# Supplementary Note: Side-Chain Changes in a Minibinder Against TusB

The target is the sulfurtransferase complex subunit TusB from Zhongshania.

Target sequence: MRLHILNSPESLSRCQSLLVETDSLIFIEDAAVLACRQLSGVNADISLYALDDDLKRRGIIAASNVNAVTMEEFVDLCAEHSQCLSW

Starting binder sequence: SALFFILAQKLKNASPKERQKLIKEVVKENDVDKAFVQMAFMIYQFFQEAETVGKEEAKKEFLSEIKFMENKSLKAFYEENREIIEELLN

This is the structural model for those sequences.
């Protein structure tokens, strides 16, 4: 069970073929724009997160299936997953 | 940075069970950026893997991840703290 940390919109294409249904995605920095998009080809069982500060700084309202998280919750997500991958 | 050096020393001296808690405490008590958090957990993963596959293999995986990393801010954080991080890998 892996946490994929995406810092740009292009990060998704770099990790997408590696995703398995027990994985999670978190959108940070410029990847926050992905939080309001439909992610074609991403399994619906994959948990989606976005850093709330990055959403707010960019004026983005996340889609209902994306969980906005604080910095402390981001740390908890990193700790809860067996592996973190930065793209 | 002085804070990252302190965390590195704590992780080096900690037992496997304590490392994740130490990261949480440092991050909770200090205003750190995202690259700090990401690098802290990469180092945690290095120590966890070293317990199972040995330090040499874990070091190869860590350095390979750095080499191919596209995340510019995280890579810049690594370069800024290179001596601290590489000493931990030995």
């Amino acid at each position: 069970m892996r946490l994929h940390i995406l810092n740009s919109p292009e990060s998704l294409s770099r990790c997408q073929s590696l995703l398995v249904e027990t994985d999670s995605l978190i959108f940070i920095e410029d990847a926050a724009v992905l939080a309001c998009r439909q992610l074609s080809g991403v399994n619906a069982d994959i948990s989606l997160y976005a850093l709330d500060d990055d959403l707010k700084r960019r004026g983005i309202i996340a889609a209902s299936n994306v969980n906005a998280v604080t910095m402390e919750e981001f740390v908890d997500l990193c700790a809860e997953h067996s592996q973190c991958l930065s793209w | 940075s002085a804070l990252f050096f302190i965390l590195a020393q704590k992780l080096k001296n900690a037992s496997p069970k304590e490392r994740q808690k130490l990261i949480k405490e440092v991050v909770k008590e200090n205003d750190v950026d995202k690259a700090f958090v990401q690098m802290a957990f990469m180092i945690y993963q290095f120590f966890q893997e070293a317990e199972t596959v040995g330090k040499e293999e874990a070091k190869k995986e860590f350095l390979s991840e750095i080499k191919f990393m596209e995340n510019k801010s995280l890579k810049a954080f690594y370069e800024e703290n290179r001596e601290i991080i590489e000493e931990l890998l030995n």

Structures and binding effects alike are computed from models, and none has been tested experimentally.

## Binder helix 2 and the target's acidic helix

When K24F is introduced, the complex with the target is predicted to be weaker, so the starting design remains the current lead. Lys24 lies on binder helix 2, where it rests against the target's Val75 and forms a salt bridge with the target's Asp76. Phe24 still touches both residues, but it has no charge to offer Asp76. Losing that charge pairing probably outweighs the added aromatic surface.

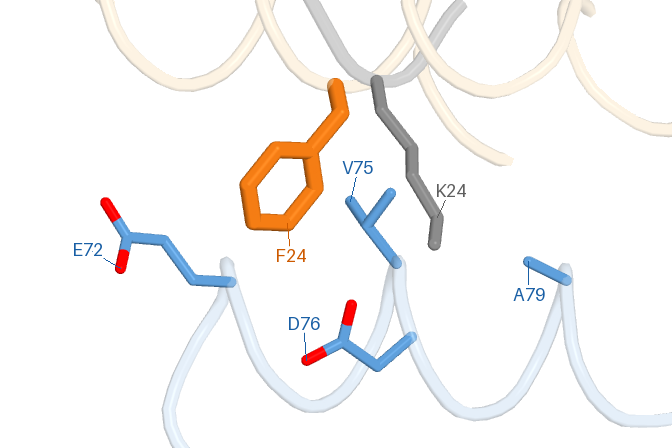
K24F on binder helix 2, with target residues Glu72, Val75, Asp76 and Ala79; the old side chain is gray, the new one orange and the target blue. Only one of the repeated predictions is pictured each time, with dashes for its possible hydrogen bonds; the description keeps to bonds found in a majority of the models.

## The loop before helix 3 and the target's Asn7 edge

Applied to this binder, D33M is predicted to be beneficial for binding the target, and it becomes the current lead. Position 33 sits in the loop before helix 3 and makes only marginal contact with the target's Met71, before and after. The other shifts are mixed: binder Gln20 gains a hydrogen bond to target Asp76, while binder Lys34 loses its salt bridge to target Glu29. Removing a negative charge near an acidic part of the target may help, though the direct contacts do not show it.

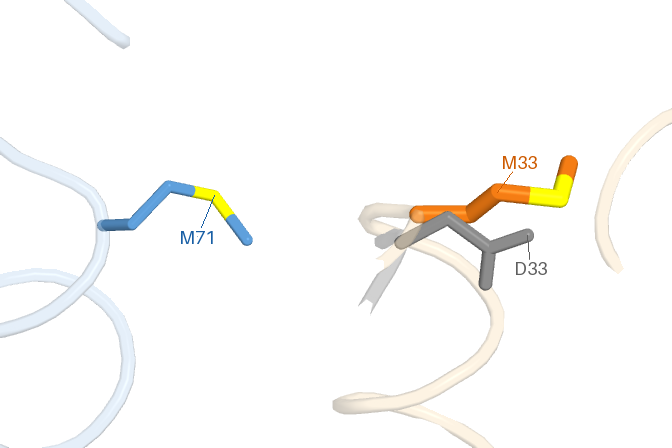
D33M in the loop before binder helix 3, beside target residue Met71.

The next candidate combines R19A on helix 2 with N71D in the loop before helix 5. So, the R19A, N71D variant versus the current lead: the variant is predicted to bind tighter, and both changes are kept. Arg19 had packed on the target's Ala79 and hydrogen-bonded to its backbone; Ala19 has no lasting contact. Asp71 keeps the hydrogen bond to target Asn7 that Asn71 made, and now lies against Ser86 and Trp87. Binder Lys34 also regains its salt bridge to target Glu29. The two changes were not separated, so neither can be credited alone.

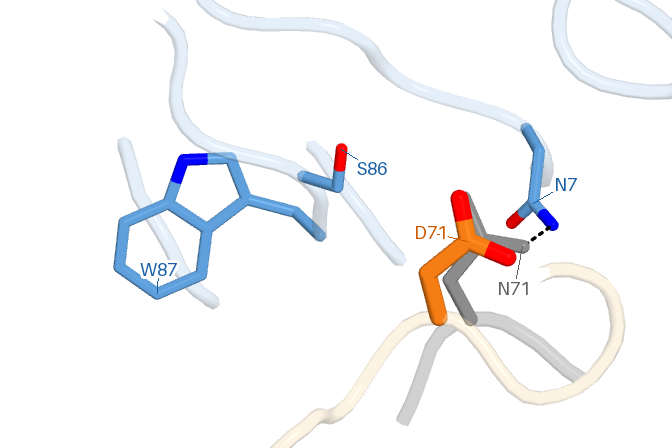
N71D in the binder loop, with target residues Asn7, Ser86 and Trp87.

## The central faces of helices 3 and 2

K34L, Q38I and F41L together in the binder, when compared with the current lead, produce much looser predicted binding, and the lead stands. All three positions are on helix 3. Lys34 bridges the target's Glu29 and Asp54; Leu34 keeps the nonpolar contacts with Ile28, Leu51, Met71 and Phe74 but neither salt bridge. Ile38 gives up the hydrogen bond Gln38 made to target Ser86, and Leu41 no longer reaches Val75 or Ala79 as Phe41 did. The lost polar pairings are a likely part of the cost, but the share of each change is unknown.

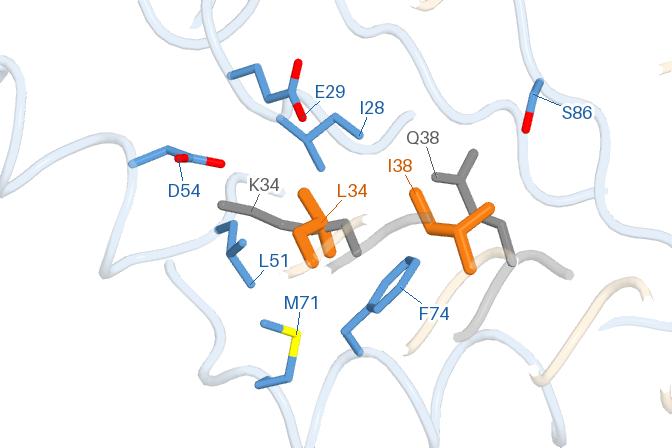
K34L and Q38I on binder helix 3, with target residues Ile28, Glu29, Leu51, Asp54, Met71, Phe74 and Ser86.

Tried V27L with L74Q; predicted binding to the target drops sharply, per model, and neither change is carried forward. Val27, on helix 2, packs against the target's Met71, Glu72 and Val75, and Leu27 touches the same three. Position 74, on helix 5, stays at the margin of target Ser86 as leucine or glutamine. Around them, binder Lys28 loses its contact with target Glu72. These modest shifts do not account for so large a loss, and the pair leaves its source open.

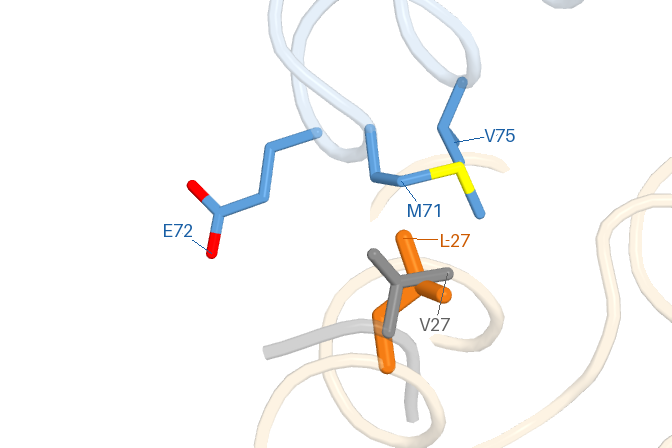
V27L on binder helix 2, with target residues Met71, Glu72 and Val75.

## Charge along helix 2

Applied to the current lead, Q20R is predicted to be binding-neutral, and the lead is retained. Gln20, on helix 2, hydrogen-bonds to the target's Asp76 and packs on Ala79. Arg20 keeps the Ala79 contact and forms salt bridges with both Asp76 and Glu80. The positive charge suits these acidic neighbors, yet the extra pairing brings no predicted gain.

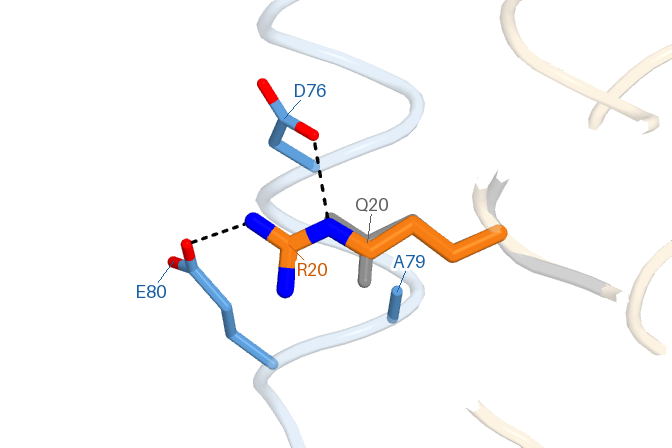
Q20R on binder helix 2, with target residues Asp76, Ala79 and Glu80.

When K24R is introduced, the complex with the target is predicted to be no different, and the lead does not change. In this lead, Lys24 touches the target's Glu72 and Asp76 and forms a salt bridge with Asp76. Arg24 preserves all of that and adds a salt bridge to Glu72. Keeping the positive charge is probably why nothing is lost here.

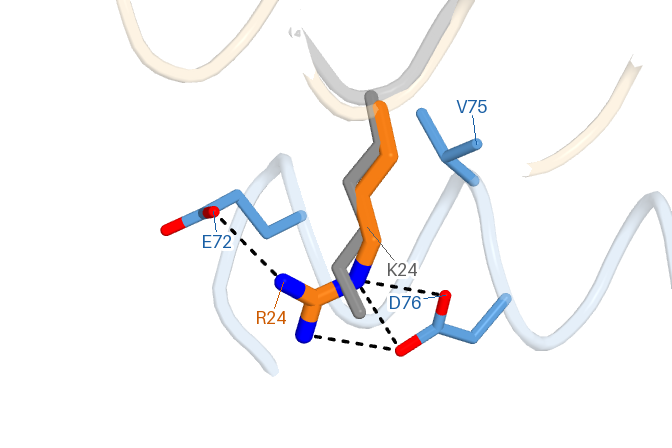
K24R on binder helix 2, with target residues Glu72, Val75 and Asp76.

Applied to this binder, Q20K together with M69Q is predicted to be strongly detrimental to binding the target, and both are dropped. Lys20 replaces Gln20's hydrogen bond to target Asp76 with a salt bridge and still packs on Ala79. Gln69, in the loop before helix 5, rests more fully on target Ser86 than Met69 did. Elsewhere, binder Lys34 loses its salt bridge to target Glu29. The new local contacts look favorable, so they do not explain the result, and the two changes cannot be told apart.

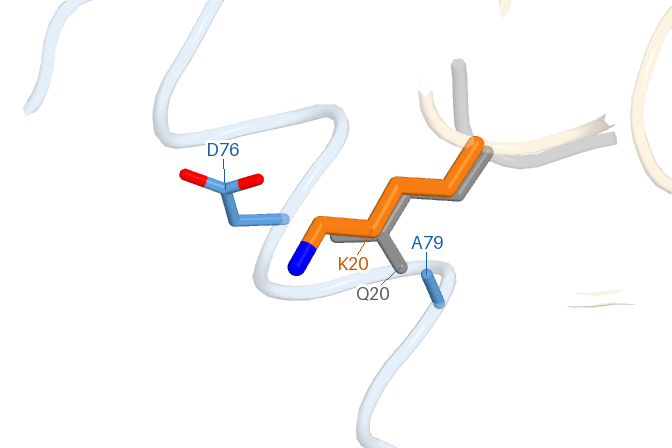
Q20K on binder helix 2, with target residues Asp76 and Ala79.

The next candidate carries K24M on helix 2, V32F in the loop before helix 3, and E70D in the loop before helix 5. So, the K24M, V32F, E70D variant versus the current lead: the variant is predicted to bind much weaker, and the lead holds. Lys24 had its salt bridge to target Asp76, Val32 a marginal contact with Met71, and Glu70 a salt bridge to Arg14 plus packing on Trp87. The modelled placement of all three new side chains is too uncertain to read. Methionine and aspartate each remove something at their sites, charge in one case and length in the other, but the blame cannot be divided.

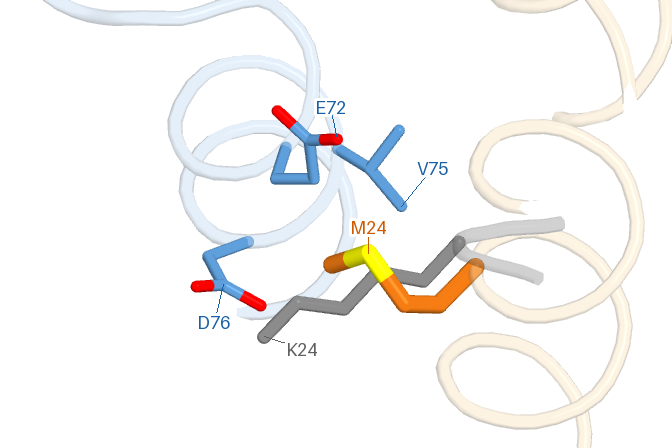
K24M on binder helix 2, with target residues Glu72, Val75 and Asp76.

## Lysine 34 and the loop before helix 5

K34V with D71E in the binder, when compared with the current lead, produces looser predicted binding, so neither is adopted. Val34 still packs on the target's Ile28, Met71 and Phe74, but it loses Leu51, Glu29 and the salt bridges to Glu29 and Asp54. Glu71 touches Asn7, Ser86 and Trp87 without the hydrogen bond Asp71 made to Asn7. An uncharged, shorter side chain at 34 plausibly contributes, though the longer acid at 71 may too.

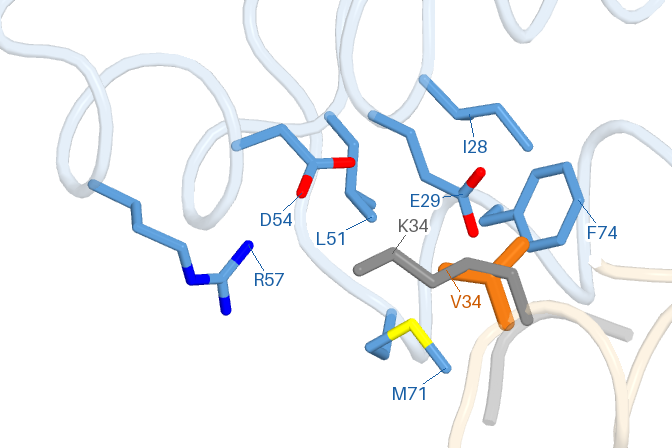
K34V on binder helix 3, with target residues Ile28, Glu29, Leu51, Asp54, Arg57, Met71 and Phe74.

Tried E70D alone; predicted binding to the target drops sharply, per model, and Glu70 stays. Asp70 still packs on the target's Arg14 and Trp87 and keeps the salt bridge to Arg14. Its backbone even gains a hydrogen bond to target Asn7. Aspartate is one carbon shorter than glutamate, but the listed contacts survive that difference and leave the large loss unexplained.

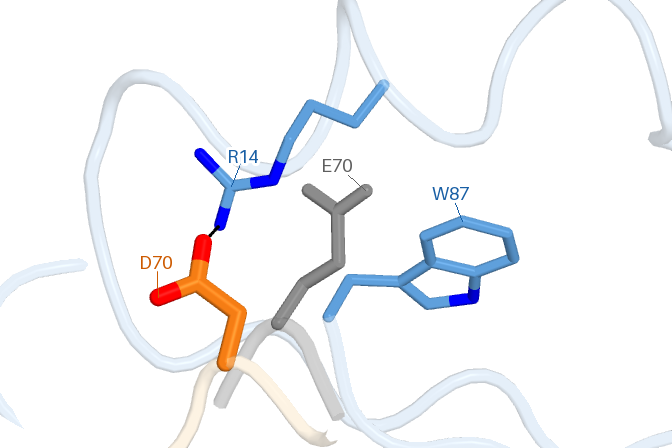
E70D in the binder loop, with target residues Arg14 and Trp87.

Applied to the current lead, K34P, V37I and E65P together are predicted to be binding-neutral, and the lead is kept. Pro34 retains contact with the target's Ile28, Leu51 and Met71 but loses both salt bridges. Ile37, also on helix 3, holds Val37's contacts with Phe74 and Val75 and adds Met71. Position 65, on helix 4, goes from marginal contact with Cys84 to none. The larger nonpolar side chain at 37 may offset part of the loss at 34, but the trio does not test this.

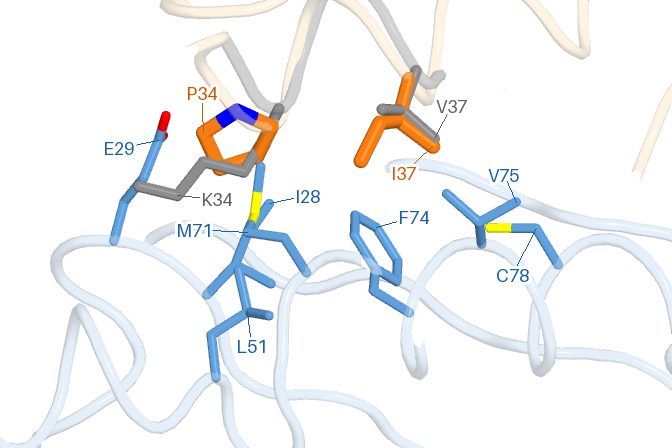
K34P and V37I on binder helix 3, with target residues Ile28, Glu29, Leu51, Met71, Phe74, Val75 and Cys78.

When M33I, K34Y and M69Q are introduced, the complex with the target is predicted to be much weaker, and all three are set aside. Tyr34 packs on the target's Ile5, Ile28, Glu29 and Phe74 and hydrogen-bonds to Asn7, but it cannot replace the salt bridges to Glu29 and Asp54. Ile33 stays marginal at Met71, while Gln69 packs on Ser86. Binder Glu70 also loses its packing on target Arg14. Missing charge at 34 is one likely factor among several.

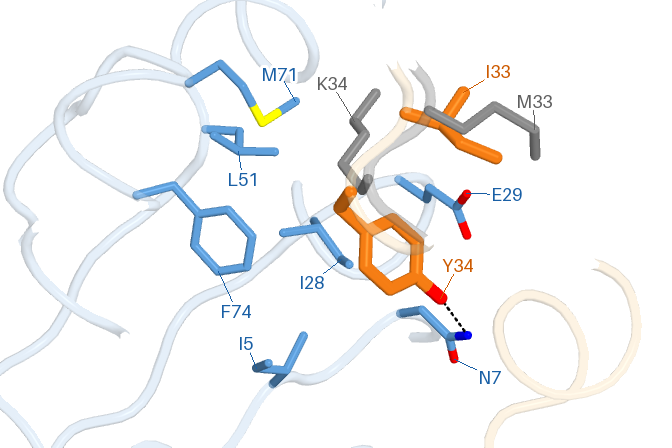
K34Y and M33I at the start of binder helix 3, with target residues Ile5, Asn7, Ile28, Glu29, Leu51, Met71 and Phe74.

Applied to this binder, K34F on its own is predicted to be detrimental to binding the target, and Lys34 remains. Phe34 packs on the target's Ile5, Ile28, Glu29 and Phe74, and binder Phe68 and Met69 gain contacts near Leu85. Both salt bridges disappear, however. The added nonpolar contact apparently does not repay the lost charge pairing.

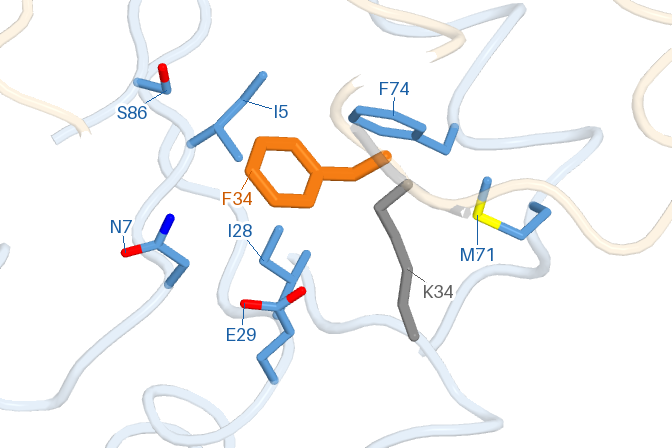
K34F on binder helix 3, with target residues Ile5, Asn7, Ile28, Glu29, Met71, Phe74 and Ser86.

## Helix 2 and helix 5 revisited

The next candidate joins K24H on helix 2, K72R in the loop before helix 5, and L74A on helix 5. So, the K24H, K72R, L74A variant versus the current lead: the variant is predicted to bind much weaker, and the lead stays in place. His24 touches the target's Glu72 and has a hydrogen bond to Asp76 in place of Lys24's salt bridge. Arg72 remains marginal at Asn7, and Ala74 loses the slight contact with Ser86. A weaker charge at 24 may matter, but the combination hides each contribution.

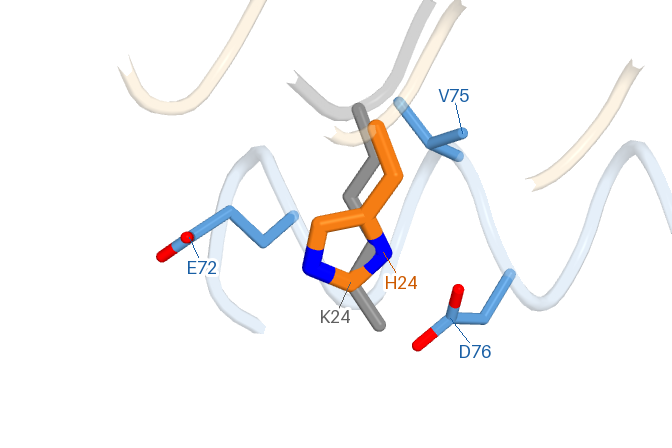
K24H on binder helix 2, with target residues Glu72, Val75 and Asp76.

V27I with K72H in the binder, when compared with the current lead, produces equivalent predicted binding, and the lead is unchanged. Ile27 packs on the same target residues as Val27: Met71, Glu72 and Val75. His72 stays at the margin of Asn7, as Lys72 did. Isoleucine is a close nonpolar relative of valine, which fits the neutral result.

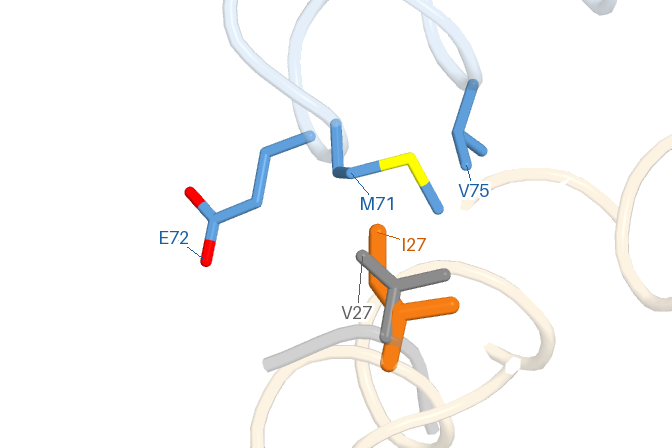
V27I on binder helix 2, with target residues Met71, Glu72 and Val75.

## Helix 3 and the target's Cys84 strand

Tried I23G with M42H and Q45H; predicted binding to the target rises, per model, and all three changes are carried forward. Gly23, on helix 2, keeps only a trace of Ile23's contact with target Val75. On helix 3, Met42 and Gln45 had no lasting target contact. His42 packs on Cys84 and Leu85 and hydrogen-bonds to Ser86, while His45 hydrogen-bonds to the backbone of Cys78, His81 and Ser82 and packs on Ser82, Gln83 and Cys84. The new polar contacts from the histidines are a plausible source of the gain, though neither was tried alone.

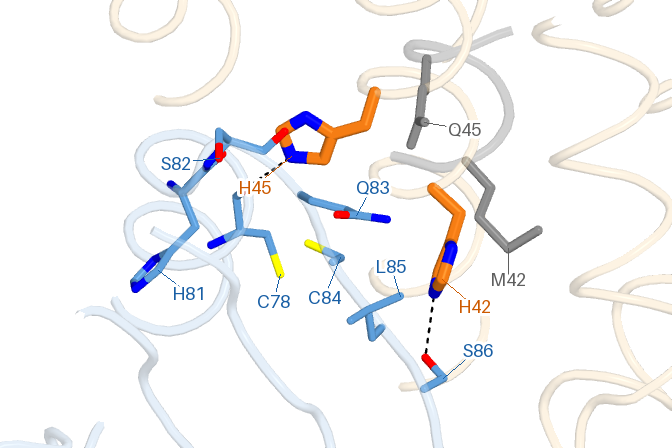
Q45H and M42H on binder helix 3, with target residues Cys78, His81, Ser82, Gln83, Cys84, Leu85 and Ser86.

This last candidate is the overall best, predicted to bind far more tightly than the starting design. It carries R19A, I23G, D33M, M42H, Q45H and N71D.

Final binder sequence: SALFFILAQKLKNASPKEAQKLGKEVVKENDVMKAFVQMAFHIYHFFQEAETVGKEEAKKEFLSEIKFMEDKSLKAFYEENREIIEELLN

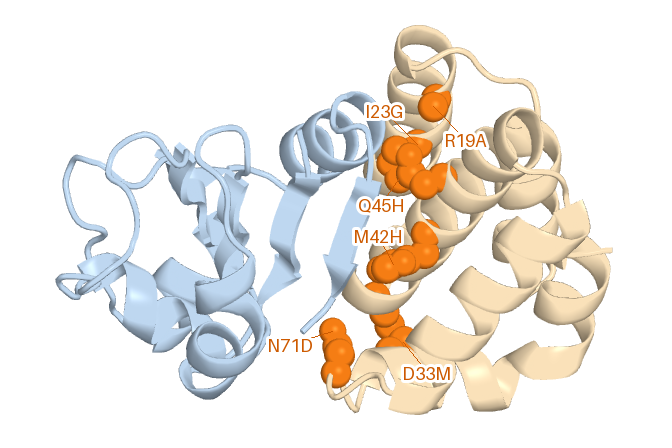
The whole final complex, with the target pale blue, the binder pale orange and the side chains that differ from the start shown as orange spheres.

## What this target wants from a binder

The predictions favor a positive charge at binder position 24, facing target Asp76: arginine matches lysine, while phenylalanine alone costs binding. Position 20 accepts glutamine or arginine. Position 27 suits a compact nonpolar side chain; valine and isoleucine hold, while leucine appears only in a losing pair.

At position 34, lysine is the safest choice, bridging target Glu29 and Asp54. Phenylalanine alone weakens binding, but the neutral proline combination shows that the bridges are not strictly indispensable. Nearby, Gln38 and Phe41 are best kept, though they were changed only alongside Lys34.

Position 70 favors glutamate, since even aspartate alone is strongly disfavored. Methionine is preferred to aspartate at 33. Aspartate at 71 and histidines at 42 and 45, which meet the target's Asn7 edge and its Cys84 strand, arrive in winning combinations, so their individual worth is uncertain.

Avoid trading charge for nonpolar bulk opposite the target's acidic residues. Treat changes at Met69 and Leu74 cautiously as well: each appears only in combinations with large predicted losses, without proof that it causes them.